Designing a nanobody against Legionella VirK

This site on the Legionella protein VirK posed a problem of mixed chemistry. Its strands carried hydrophobic side chains right beside arginine, lysine and glutamate, and its loops added further polar groups. A binder had to cover the oily parts while accommodating charges that are costly to take out of water.

The target sequence was: MKKSIAFCMFVALNVQAAPLASYEQIVEAVHNGLGIRYVVDWDLCKTSVPEIPPEFSSSYTPDNVIISKKGMLASRGMTYTHEIRQAPGLGPVNQAYVYMLDNNNVLKVINRFLDPVTNIEKMKAVEATCVLGEGVKVFSIA

The starting nanobody was: QVQLQESGGGLVQPGGSLRLSCAASGTSFEDYFMGWYRQAPGKERELVASIFIDGGTFYAESVEGRFTISRDNVKNTLYLQMNSLKPEDTAMYYCRDFLDDSWGQGTQVTVSS

Folding the sequences together gives this model.
Amino acid sequence: MKKSIAFCMFVALNVQAAPLASYEQIVEAVHNGLGIRYVVDWDLCKTSVPEIPPEFSSSYTPDNVIISKKGMLASRGMTYTHEIRQAPGLGPVNQAYVYMLDNNNVLKVINRFLDPVTNIEKMKAVEATCVLGEGVKVFSIA
Amino acid sequence: QVQLQESGGGLVQPGGSLRLSCAASGTSFEDYFMGWYRQAPGKERELVASIFIDGGTFYAESVEGRFTISRDNVKNTLYLQMNSLKPEDTAMYYCRDFLDDSWGQGTQVTVSS
């Protein structure tokens, strides 16, 4: 008495998101309805304030992505915070940031630090330039 | 690279109005992230207004409700309409293209009391 059970081997596929390698791949992902996530290693970028220790990585997942006819993929956001690693003790800010990736695979990031009431800049804007695959990786998000 | 030329500055009485223009040459203005800055003597350059690629605008509180940024992509021109001008608005005004990090030469606005 042996039941013939078709043994269905459940193979768990490890789906690993690879970083997108170019502006063109990123644009294609967005046109296919995917989100994107930036992962930036600030040590590997050129910055406008080299005295601020860029000893960290950060990520940014934009709510909206704009693709221009001239080959720029752009997003902006704003977040309220009391804590800026680059400027401890600055107090509360609205951190306004813009990410602009061009069709030469160069990301420009502009971070502005605004008083939440007056909109006056509380410190000089921090600007960074990162090369895709060197200082910045971009992943698609389903 | 975009080349930028400001115009429309001048001398005006308090309460008056001016419209600044920033003409882009060499390339189309389309899909640009642009802004207006000002610098008074002895002060650092400060952002006054910006317009993002999607048309979203930002204004410094000191000018909100009085100044309006706009652009005309057909004419490749950025505008700053300045109403209810005050002596503290006296400054050199610059336009900036954020992507190219390009600046114009500036146009002087003087509000005399």

However plausible they sound, the structures and binding effects here were all computed, and none was measured. Residues are numbered sequentially along each chain, not by an antibody scheme. A script chose the mutations and made each in the best design so far, which I will call the parent sequence.

The first trial was D54→Q in CDR2, where the aspartate lay against the target's I66 and formed a salt bridge with its R76. With this mutation, the modelled complex seemed more loosely bound, so D54 stayed. The variant could not be placed reliably, but losing the charge opposite the arginine was a likely cause.

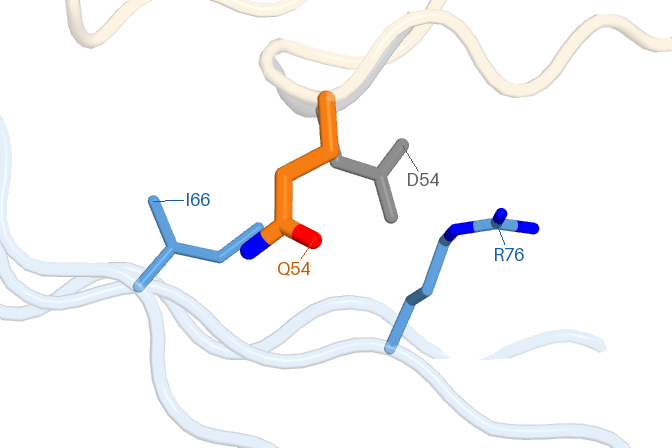
D54→Q, laid onto the parent pose near target I66 and R76, with the old side chain gray, the new one orange and target residues blue. Here and below, any dashes link polar atoms that lie close in one sampled model; the description keeps to bonds found in a majority of the models.

Next came Y32→I in CDR1, replacing a tyrosine that rested on VirK's K70. Predicted affinity moved upward, and the variant became the parent sequence. The isoleucine met target M72 and M100, suggesting that an aliphatic side chain suited those methionines. Nearby, the binder's T27 and F29 gained backbone hydrogen bonds to K70, and its E30 bonded to target S68, although its I53 lost touch with M72.

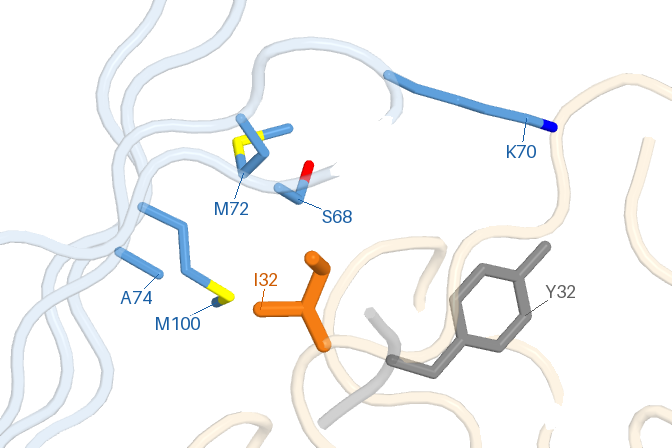
Y32→I among target S68, K70, M72, A74 and M100.

The third trial, F52→D, changed a CDR2 ring that lay across target A74, S75, R76 and V98. It made for a far worse predicted binder and was dropped. No dependable pose emerged; presumably a small, charged group could not replace the ring's broad nonpolar contact.

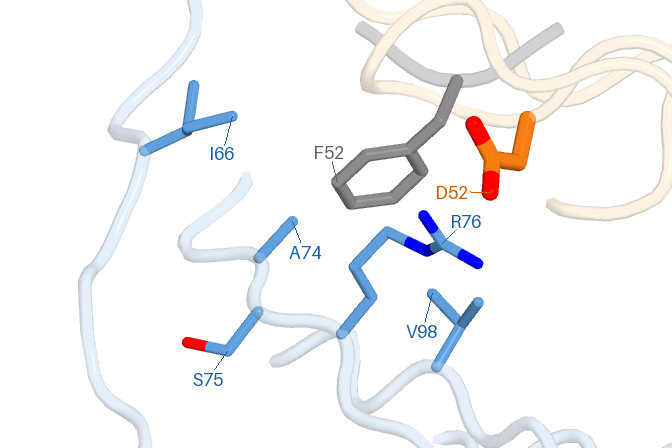
F52→D with target I66, A74, S75, R76 and V98.

F58→L changed another CDR2 ring, this one touching target R112, L114 and N119. Placed in the parent sequence, it shifted computed binding favorably and was kept. Leucine retained L114 and N119 but gave up R112, while the binder's framework Y37 gained packing and a hydrogen bond with target E121. The smaller hydrophobe may have let the neighboring surfaces settle together.

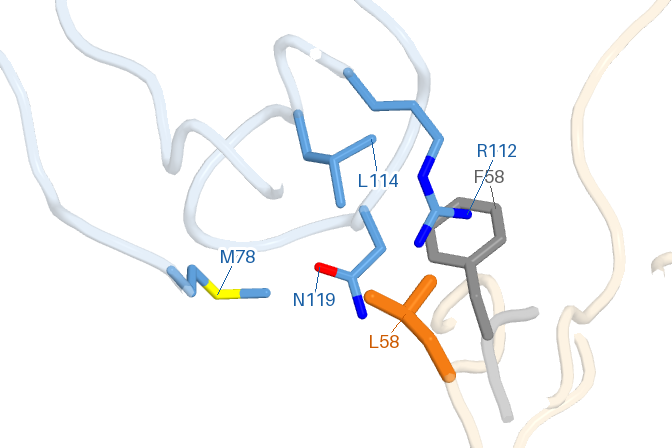
F58→L with target M78, R112, L114 and N119.

Back in CDR1, F29→D altered a residue whose backbone bonded to target K70. Set against the parent sequence, its predicted affinity came out about even, and F29 stayed. The aspartate formed a salt bridge with K70, and binder E30 added contacts with target S68 and K69, but the backbone bonds from binder positions 27 and 29 disappeared. Gains and losses may have cancelled.

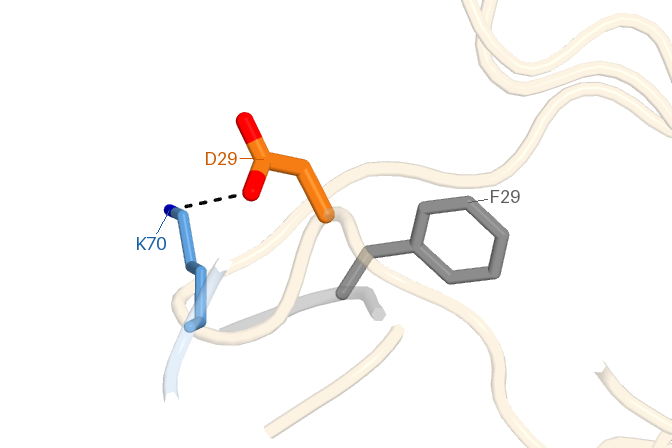
F29→D beside target K70.

The sixth trial was D101→S in CDR3, where the aspartate sat near a like charge, the target's E127. The computed verdict on binding was steady, and the mutation was not kept. Serine removed the repulsion and hydrogen-bonded to target K108 and E127, so the contacts did not explain the lack of a gain.

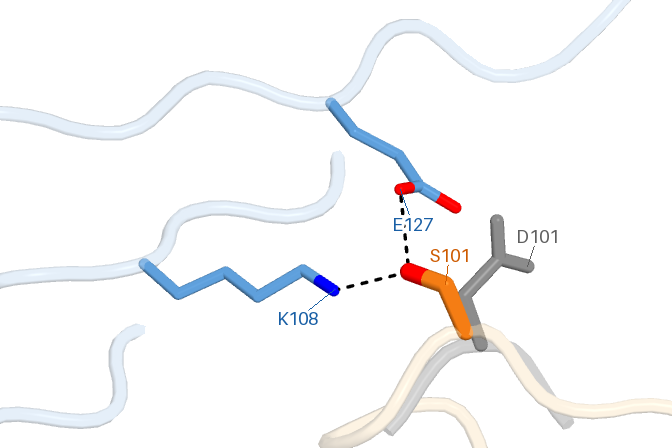
D101→S with target K108 and E127.

E30→D shortened a CDR1 side chain that hydrogen-bonded to target S68 and the backbone of K70, while also leaning on that lysine. The modelled complex seemed about as tightly bound as before, and E30 remained. Aspartate kept everything except the bond to the backbone, which suggested that this bond mattered little.

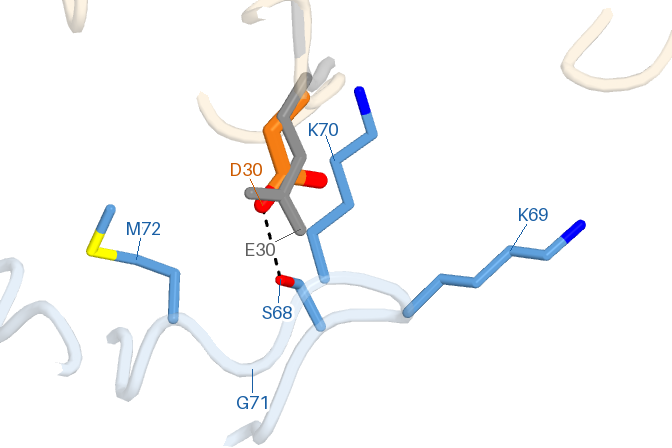
E30→D beside the target stretch from S68 to M72.

E30→L then gave the same position, with its bonds to target S68 and K70, a nonpolar side chain. Predicted affinity moved downward, and the parent sequence stood. Leucine found no lasting partner, binder T27 lost its bond to K70, and binder D54 lost its packing against target R76. Taken with the aspartate result, this pointed to a need for a polar, perhaps acidic, hydrogen-bond acceptor.

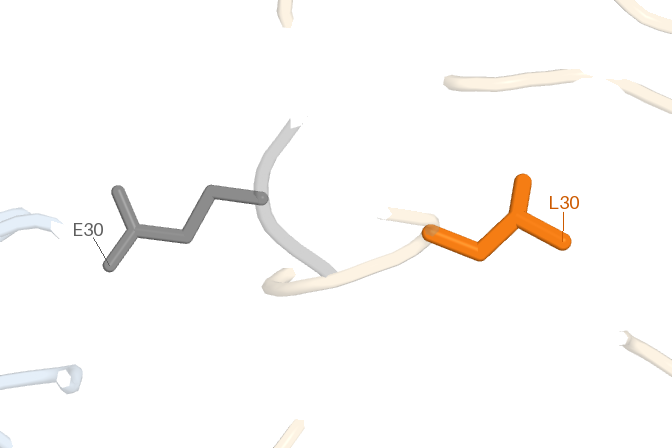
E30→L, with the old binder laid onto the new pose and no target residue near enough to draw.

The ninth trial, G56→E, put a side chain on a CDR2 glycine that only grazed target R76. Against VirK, it made for a better predicted binder and was carried forward. The glutamate lay along R76 and formed a salt bridge with it, while binder E30 gained a bond to the backbone of target K69. Giving the arginine another acidic partner alongside the binder's D54 probably accounted for the gain.

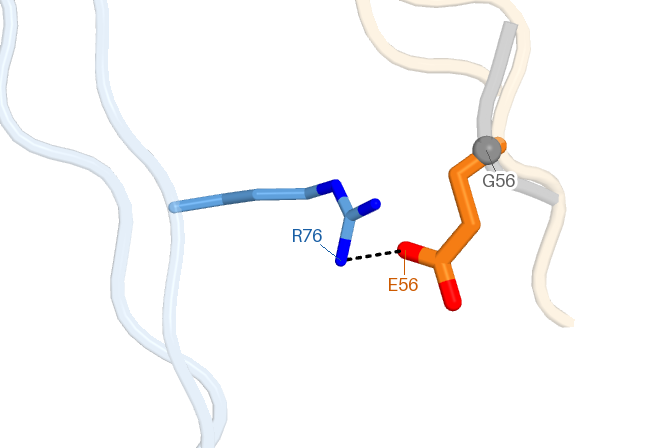
G56→E beside target R76.

R96→K/F98→Y changed two CDR3 residues together. The arginine had formed a salt bridge with target E127, and the phenylalanine had touched target I110 while bonding through its backbone to K108. The pair shifted modelled binding favorably, and both entered the parent sequence. Tyrosine preserved the ring's contacts and added a hydrogen bond to target R112. Lysine made no persistent contact, and binder E30 lost its bond to target K69. The new hydroxyl was an appealing explanation, but neither mutation was tried alone, so neither could take the credit.

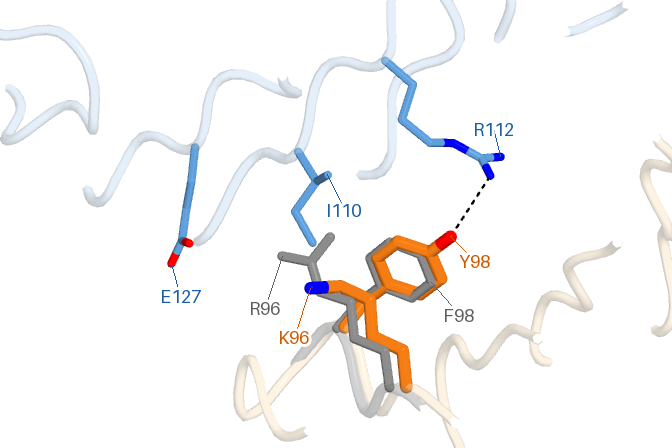
R96→K/F98→Y with target I110, R112 and E127.

Another pair, F52→V/D54→T, replaced the CDR2 ring covering target A74 through R76 and V98, along with the aspartate that touched I66 and paired with R76. Its predicted affinity came out far behind that of the parent sequence, and it was discarded. There was no trustworthy pose to inspect. Losing both ring area and charge would fit the earlier trials at these positions, though the two effects could not be separated.

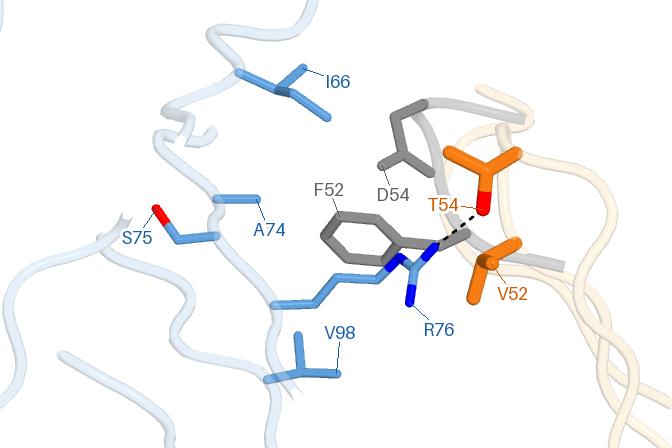
F52→V/D54→T with target I66, A74, S75, R76 and V98.

In the twelfth trial, S50→K replaced a small CDR2 residue hydrogen-bonded to target R112. The verdict was that predicted binding worsened greatly, so serine stayed. The variant's placement was uncertain, but a long, positive side chain beside that arginine could have brought both crowding and repulsion.

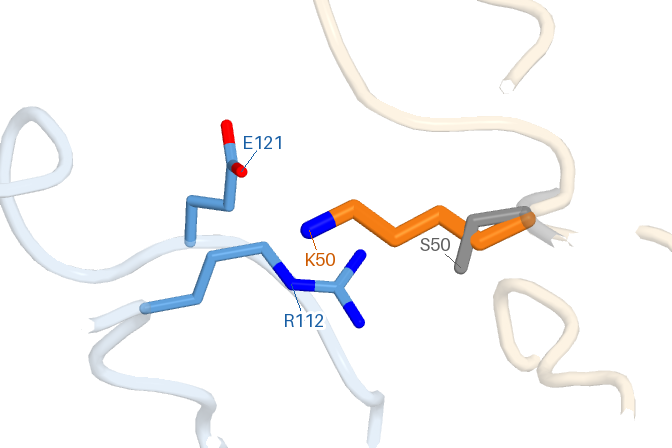
S50→K, laid onto the parent pose near target R112 and E121.

Y59→L changed a CDR2 residue that bonded through its backbone to target N119. With leucine, the computed complex seemed about as tightly bound, and Y59 was retained. The bond survived, as one might expect of a main-chain contact that did not involve the ring.

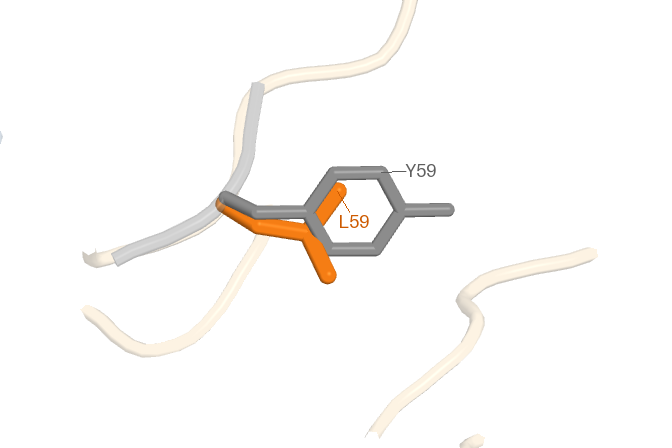
Y59→L, with no target residue close enough to be shown.

Next door, L58→N exchanged the leucine resting on target L114 and N119 for a polar residue of similar size. Expected affinity moved sharply downward, and leucine stayed. No reliable pose was found. Since phenylalanine had been workable here and leucine better, the position seemed to require a nonpolar side chain.

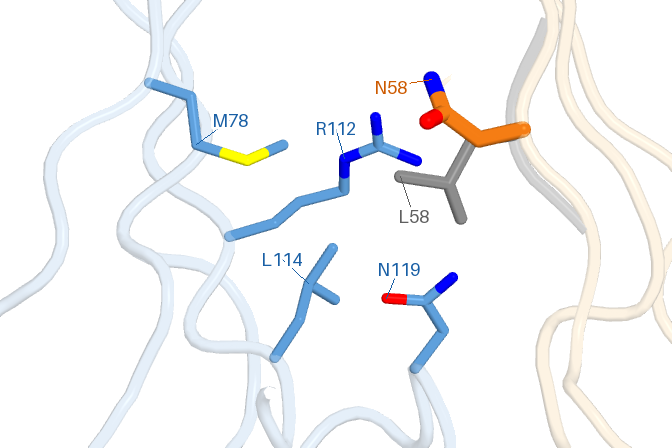
L58→N, laid onto the parent pose near target M78, R112, L114 and N119.

F33→N replaced a CDR1 ring nestled against target V98, I110 and R112. It made for a much worse predicted binder and was set aside. The new contacts could not be established, but a small amide was probably a poor cover for the valine, the isoleucine and the arginine's hydrocarbon stem.

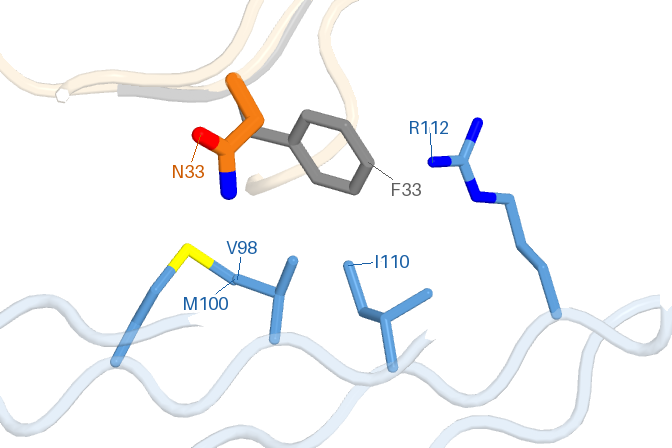
F33→N, laid onto the parent pose near target V98, M100, I110 and R112.

The best design overall therefore carried Y32→I/G56→E/F58→L/R96→K/F98→Y. It was predicted to bind far better than the starting nanobody, and its interface was modelled with confidence.

Its sequence was: QVQLQESGGGLVQPGGSLRLSCAASGTSFEDIFMGWYRQAPGKERELVASIFIDGETLYAESVEGRFTISRDNVKNTLYLQMNSLKPEDTAMYYCKDYLDDSWGQGTQVTVSS

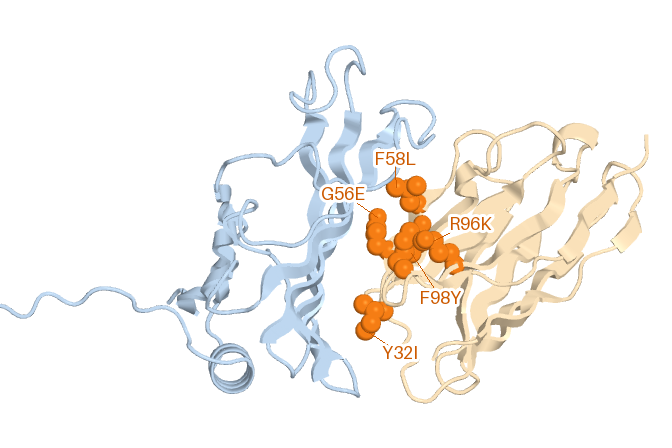
The whole final complex, with VirK in pale blue, the nanobody in pale orange and the side chains that differ from the start as orange spheres.

So what did VirK want from a binder? The predictions favored a nonpolar center over the target's strands, with aromatic rings at binder positions 33 and 52, isoleucine at 32 against the methionines, and leucine at 58 against target L114. Around that center, they favored acids at binder positions 54 and 56 facing target R76, either acid at 30 beside target S68, and a small hydrogen-bonding residue at 50 beside target R112. In CDR3, they preferred K96 and Y98, taken as a pair.

The same predictions argued against putting small polar or charged residues in that center, removing the acid at binder position 30 or 54, or placing lysine at 50. Binder positions 29, 59 and 101 tolerated the mutations tried without any clear benefit, a reminder that a new salt bridge or hydrogen bond did not always mean stronger predicted binding.